# Minibinder edits against an NAD dependent epimerase/dehydratase family protein

The target was an NAD dependent epimerase/dehydratase family protein from Ascomycota.

Target sequence: MIPPVIYGVSTREKRLSIQLPTMVRYSIKHGYPGVIGDGLAVWNQVHVKDLARGYLTLLHWLEHASCEHVAENPYFFCENGQELSWGQCAAEIGRVLHKAGKVADPTPKTIPPEHYNDLFGEYSGLVIGSNARNRANRLRKLGWEPQEKSTFASLTEDEIPMILQETGEFRGYAAPVASGKFEGKK

Starting binder: SKKEKDFLKDLFYLEEYMKVLDELRKIANKKDYIKIFNIFVFHLKKKASPENKKFILKKFKKYYKKYLKN

The predicted pose of the binder on its target:
Amino acid sequence: MIPPVIYGVSTREKRLSIQLPTMVRYSIKHGYPGVIGDGLAVWNQVHVKDLARGYLTLLHWLEHASCEHVAENPYFFCENGQELSWGQCAAEIGRVLHKAGKVADPTPKTIPPEHYNDLFGEYSGLVIGSNARNRANRLRKLGWEPQEKSTFASLTEDEIPMILQETGEFRGYAAPVASGKFEGKK
Amino acid sequence: SKKEKDFLKDLFYLEEYMKVLDELRKIANKKDYIKIFNIFVFHLKKKASPENKKFILKKFKKYYKKYLKN
């Protein structure tokens, strides 16, 4: 299964996703919502609860599907039916954080390359500036459909409030990426 | 570099799988989430970079002991 941007908060462990929360943390640190380049690249999103049901739907299909059908097209996409530009995501982050008094200027700005270490280092454009326009048509034909709140509703209601409670300085993912190691973050 | 790109990929799969497993424990029966857990372990065991593989497998082992063993 090939998911796009995953959003939402896991129920028990309260796990945040990587991409949009990183943009939020960047905005708090630097005082403005940022985008890579012009922010016009478009990506799909899926809520983690909808994604989990997608994996379960796919598992049940694989248990009953013929080997011939699986070999013909093994790829499935999972997405909530919405296409958002990274600039639209940054604008919403700016709006919410400005209303909360956390940024002075809600207007998205291009992130200068010297700040990429507060994101994903040299791969920041790949992670939060790339295009992906895929549809979950095959998964929907199996009876799956998105049921959870929208990307922006989750970001505003669930995710940003959790991020605002975080302590310490956000330093991005550049150091873990450069070292090739997972640090004990939990 | 290729190592840095592979590390980001490993990080994203690990985070995705952990979040999915958290939600599956709520909506799937034990048989189904154990199957998906094993598929996730198998996939990352094959694809993870050598430097990250031990840490990733340790995370899955800890997850299994805490949530799935019983």

All structures and outcomes described here were computed, and none was measured experimentally.

## Design 1: L14D/D22S/I56L

Judged against the starting binder, the L14D/D22S/I56L variant's predicted hold on the target was far looser. Binder L14 and I56 had both rested against target F182, whereas their replacements found no steady partner. Serine at binder position 22 gave up a hydrogen bond to target S10 and a salt bridge to R15. The pose shifted, plausibly because two separate anchors weakened together, and the edits were dropped.

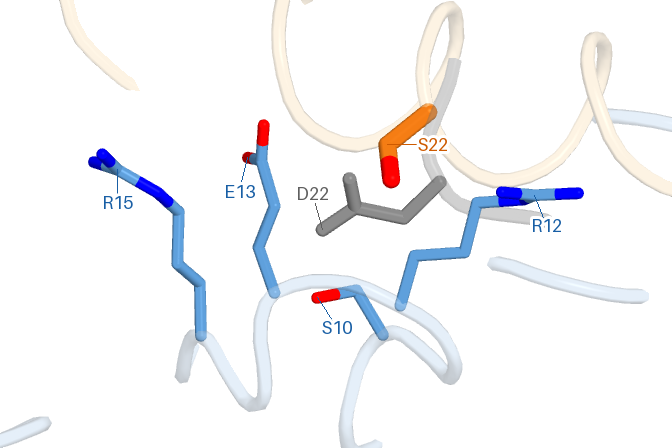
D22S near target S10, R12, E13 and R15, with the old side chain gray, the new one orange and target residues blue. The close-ups each come from a single predicted structure, whose polar contacts are dashed; the discussion ignores those that don't recur across predictions.

## Design 2: F12Y/N52D/F55H

In silico, the affinity of F12Y/N52D/F55H declined sharply relative to the start, which remained the best design so far. Binder F12 had nestled against target I18, F120 and V127. Tyrosine left that patch as the pose shifted, perhaps because its hydroxyl suited the nonpolar surroundings poorly. The two edits in the binder's third helix also lost contact with target F182, so the cause was not isolated.

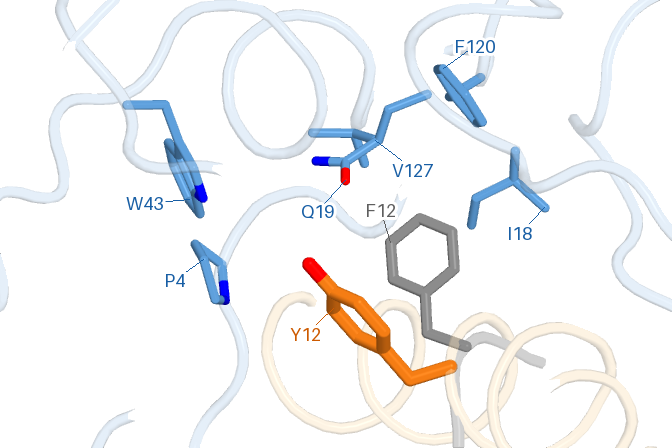
F12Y with target P4, I18, Q19, F120 and V127.

## Design 3: E4K/K5E/E15N/A28R

The bottom line on E4K/K5E/E15N/A28R was much poorer predicted binding, and the set was discarded. E4K removed a like-charge pairing with target E122 but lost contact with V177 and A178. Binder E5 no longer lay against target Y123, and R28 lost the alanine's contact with target L56, although binder N15 still met target I18. Lost packing may have outweighed any electrostatic relief.

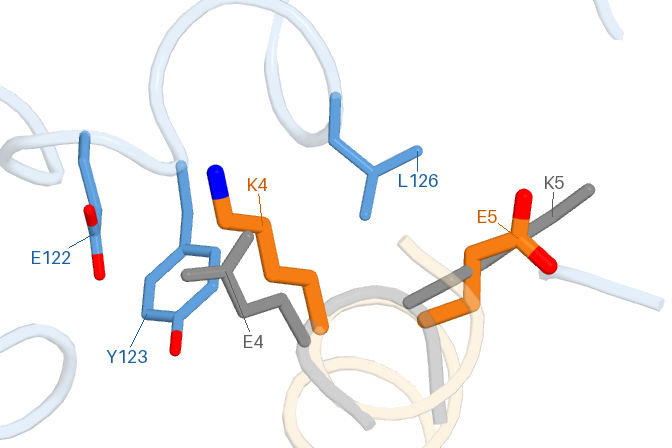
E4K and K5E near target E122, Y123 and L126, with the old binder superimposed on the new pose.

## Design 4: L8D/D10E/V20L/L24R

According to the structural model, L8D/D10E/V20L/L24R greatly decreased binding, so the starting binder stood. No reliable pose emerged from which to read new contacts. Previously, binder L8 had touched target Y123 and V177, and binder D10 target F182, while binder V20 and L24 covered the target helix bearing L51, A52, Y55 and L56. Replacing two interfacial leucines with charged residues probably carried a heavy desolvation cost.

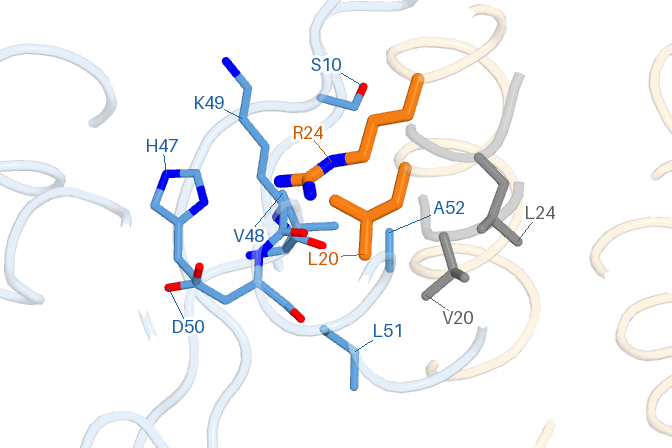
V20L and L24R near target V48, K49, L51 and A52, with the variant superimposed on the earlier pose.

## Design 5: Y17F/E51I/K59I

From what the model said, Y17F/E51I/K59I likely diminished binding, and it was not kept. Binder position 17 only grazed target Y55 with either ring. Neither new isoleucine engaged the target, although K59I removed a positive charge near target K186. Elsewhere, binder V20 lost target A52, and binder D22 traded its salt bridge with target R15 for backbone hydrogen bonds. These contacts did not clearly explain the decline.

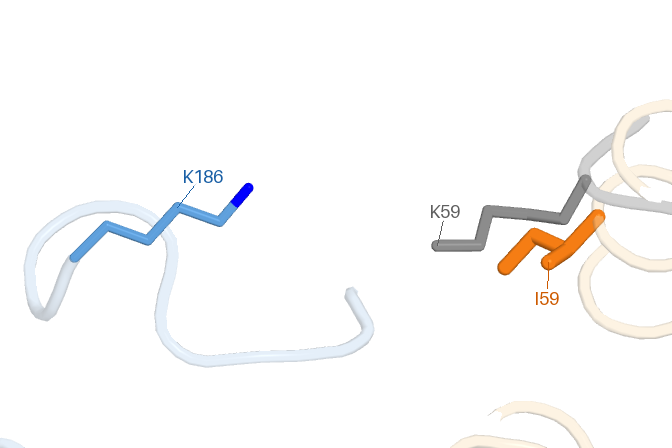
K59I with target K186.

## Design 6: M18K/Y63F/Y67Q

Set against the start, M18K/Y63F/Y67Q had a firmer predicted hold and became the best design so far. In the binder's third helix, F63 settled against target R15, which tyrosine had only brushed, and Q67 hydrogen-bonded to target R12 as well as E13. Binder K18 made less contact with target R15 than methionine had, while binder E15 took over the salt bridge from D22. A better fit around this charged target loop may explain the gain.

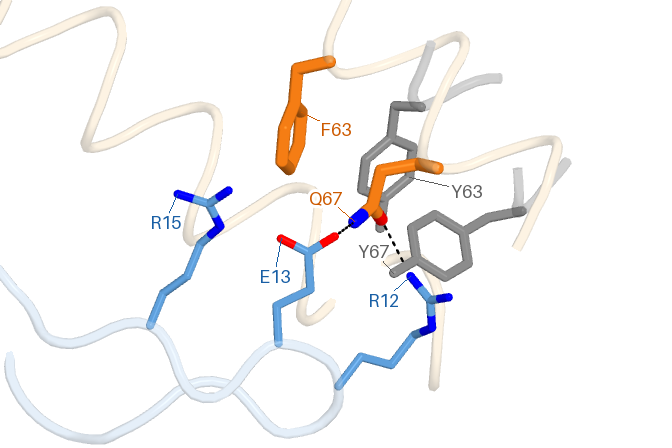
Y67Q and Y63F beside target R12, E13 and R15.

## Design 7: Y13V/E23S/K26S

The computed affinity of Y13V/E23S/K26S was on par with design 6, which stayed in place. Binder V13 lost the tyrosine's contact with target Y75. Binder S23 preserved hydrogen bonds to the side chain and backbone of target T11, and binder S26 still touched that threonine. The long charged side chains at these two positions therefore seemed dispensable.

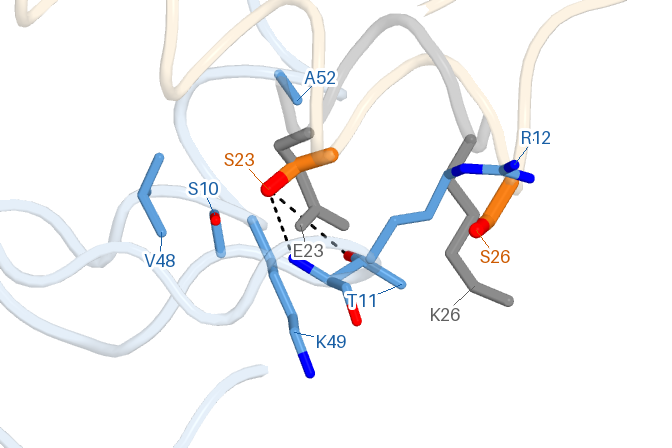
E23S and K26S near target S10, T11, K49 and A52.

## Design 8: E16L/F63Y

For E16L/F63Y, the prediction came down to poorer binding than design 6, and both edits were dropped. Binder E16 had reached target I6, I18 and Y75, but leucine retained only I6, so greater hydrophobicity bought no extra packing there. The restored binder Y63 lay against target E13 instead of R15. This was consistent with a preference for phenylalanine, though either edit could have been responsible.

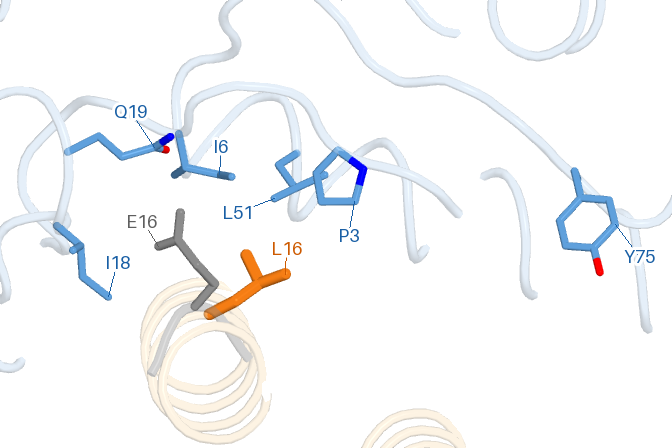
E16L with target I6, I18 and Y75.

## Design 9: K5E/K9R/I27T/F40I

In the structural model, K5E/K9R/I27T/F40I decreased binding, leaving design 6 as the best design so far. Binder I27 had lain across target A52, R53 and L56, and binder F40 against target Y55. Their smaller replacements only skimmed that helix, suggesting that it needed more nonpolar bulk. Near the binder's N-terminus, position 5 also lost target E122 and position 9 lost target Y123.

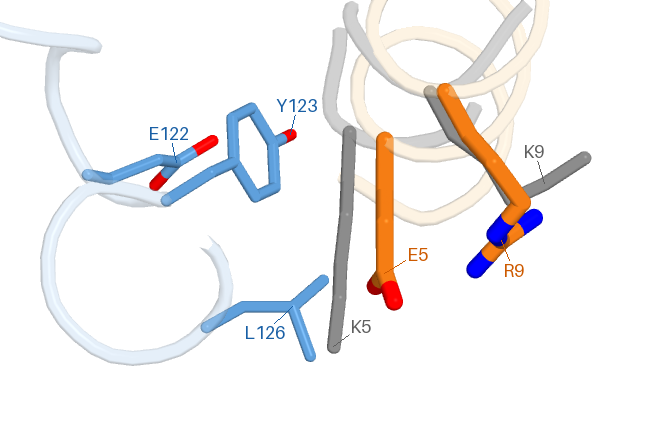
K5E and K9R near target E122, Y123 and L126.

## Design 10: E15D/K19D

Going by the model, E15D/K19D likely enhanced binding over design 6, and both edits were carried forward. In the binder's first helix, D15 kept the salt bridge to target R15 and added a hydrogen bond to target Y173. Binder D19 exchanged the lysine's broad contacts, including target I6, L16 and V48, for its own salt bridge to R15. Two short carboxylates one helical turn apart plausibly suited the arginine's positive charge.

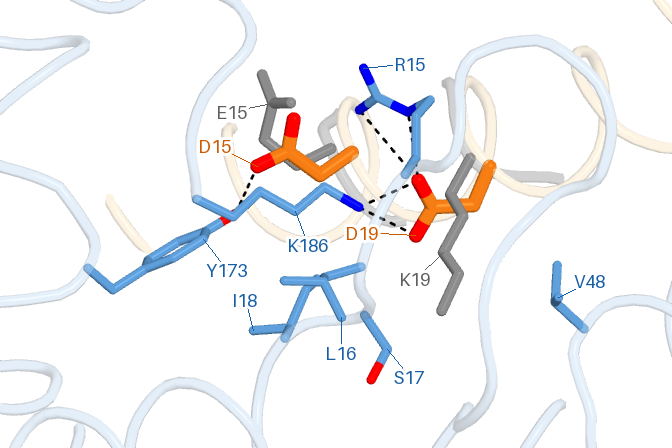
K19D and E15D with target R15, I18, V48 and Y173.

## Design 11: V20L/E23R

Compared with design 10, the modelled hold of V20L/E23R was far looser, and the pair was rejected. Binder R23 lost the glutamate's hydrogen bonds to target T11 and brought a positive charge close to target K49. Binder L20 added target A52 to its contacts with L51 and Y55, but binder L11 parted from target Y173. Charge repulsion, crowding by the larger leucine, or both could have been responsible.

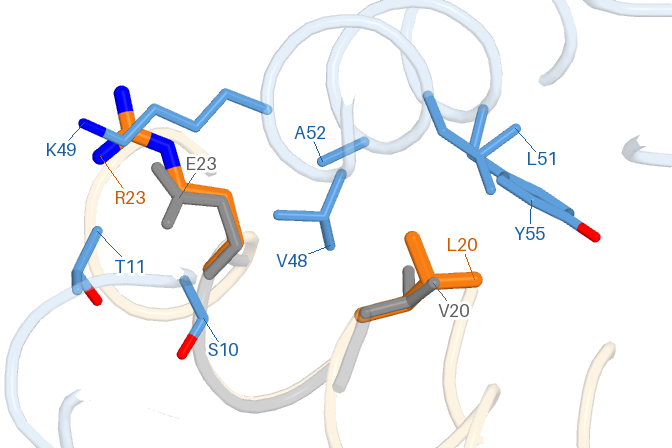
E23R and V20L near target T11, K49, L51, A52 and Y55.

## Design 12: S1N/K9S/F12K/D32Y

In silico, affinity fell steeply with S1N/K9S/F12K/D32Y, so design 10 was retained. Binder K12 lost the phenylalanine's packing with target I18 and V127, again suggesting that this patch disfavored polar groups. Binder N1 lost a backbone hydrogen bond to target E122, and binder S9 had no lasting contact. In the binder's second helix, Y32 hydrogen-bonded to target E63 instead of H60 and no longer reached L59.

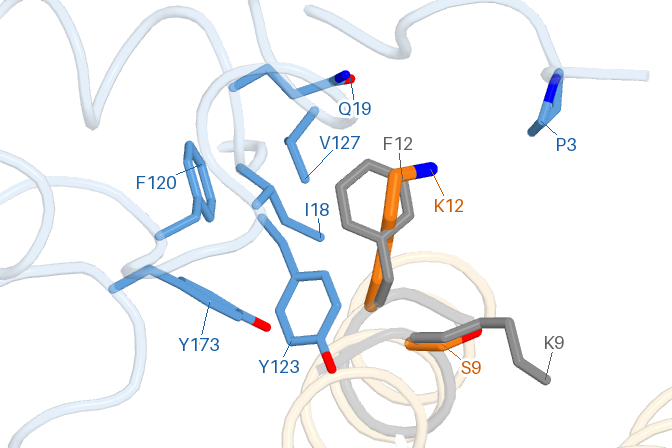
F12K and K9S with target I18, Q19, F120, Y123 and V127.

## Design 13: K18Q/D19K

The upshot of K18Q/D19K was essentially unaffected predicted binding, and design 10 remained the best design so far. Binder K19 still touched target R15 but could not form the salt bridge. Meanwhile, binder Q18 replaced a like-charge pairing with a hydrogen bond to the same arginine. The two effects may have cancelled, or binder D19 may have contributed little to begin with.

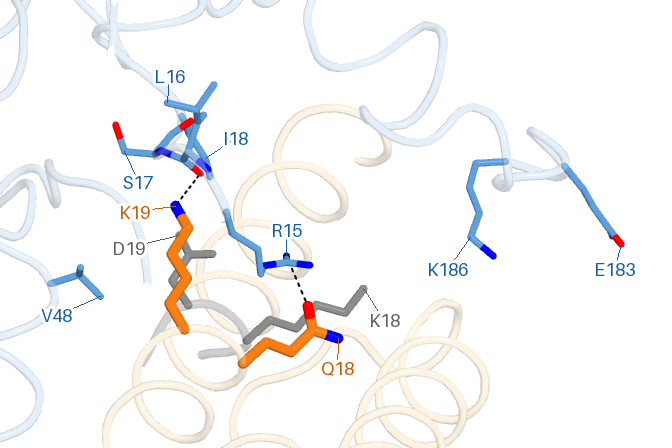
D19K and K18Q near target R15, L16, S17 and I18.

## Design 14: K9N/D15Q/E23D/D32G

According to the model, K9N/D15Q/E23D/D32G greatly decreased binding relative to design 10, and it was set aside. Its pose was too uncertain to interpret. Binder K9 had been peripheral, but the other edited residues had all formed polar links: D15 to target R15 and Y173, E23 to target T11, and D32 to target H60. Disturbing these together was a plausible cause, and glycine may also have destabilized the second helix.

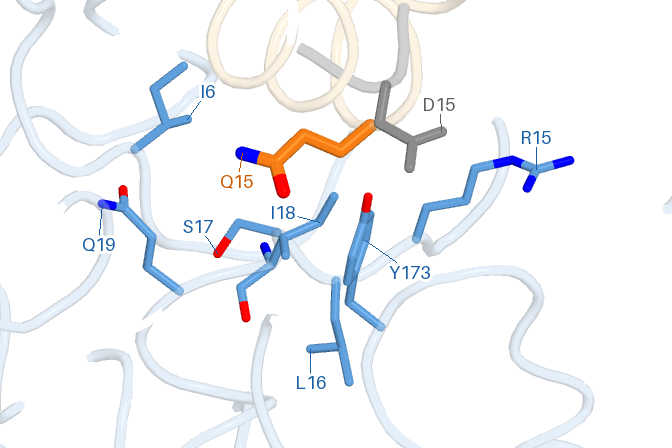
D15Q with target R15, I18 and Y173.

## Design 15: K9R/L11Q/E23V/K26S

The model indicated that K9R/L11Q/E23V/K26S likely enhanced binding over design 10, and all four edits were kept. Binder V23 gave up the hydrogen bonds to target T11 but fitted against S10 and V48 in addition to K49 and A52. Binder Q11 retained packing and a backbone hydrogen bond with target Y173, binder S26 stayed on target T11, and binder R9 had no steady partner. Valine's compact nonpolar fit was a reasonable explanation, though it was never tested alone.

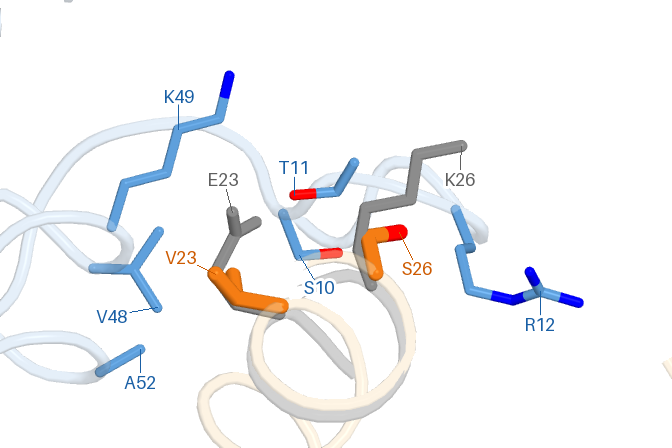
E23V and K26S near target S10, T11, V48, K49 and A52.

## The resulting binder

Design 15 was the best overall, with far better predicted binding than the start and a confidently modelled interface. It carried K9R/L11Q/E15D/M18K/K19D/E23V/K26S/Y63F/Y67Q.

Final binder: SKKEKDFLRDQFYLDEYKDVLDVLRSIANKKDYIKIFNIFVFHLKKKASPENKKFILKKFKKFYKKQLKN

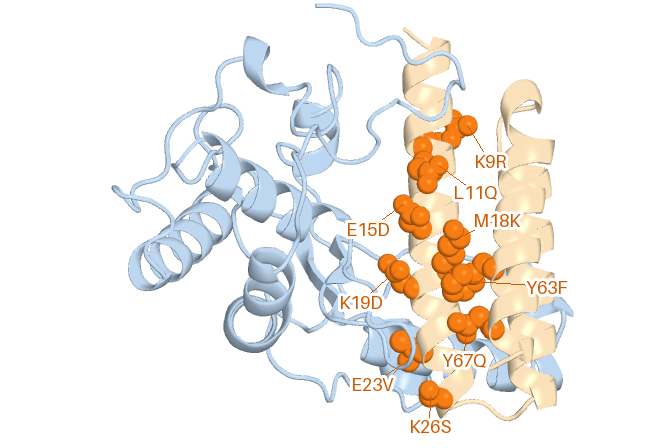
The final complex, with the target pale blue, the binder pale orange and side chains that differ from the start as orange spheres.

## What the predictions favored

Because edits always came in groups, preferences at single positions remained inferences. The binder's first helix carried most of the interface, spanning two nonpolar patches. On the patch formed by target I18, F120, Y123, V127 and Y173, the predictions favored keeping hydrophobic binder L8 and F12. Along the target helix from V48 to L59, they favored compact valines at binder positions 20 and 23, backed by nonpolar L24, I27, I36 and F40, with binder D32 hydrogen-bonding to target H60.

The target loop from S10 to R15 called mainly for polar partners. The favored arrangement placed binder D15 and D19 at target R15, although D19 was replaceable when K18 became glutamine. Binder D22 and Q67 supplied hydrogen bonds to the loop, and F63 supplied an aromatic face. Binder positions 9, 11 and 26 tolerated arginine, glutamine and serine, respectively.

The changes to avoid, on these predictions, were charge or added polarity at binder positions 8, 12 and 24, smaller side chains at 27 and 40, leucine at 20, arginine at 23 beside target K49, and loss of the binder's carboxylates at 15, 22 or 32.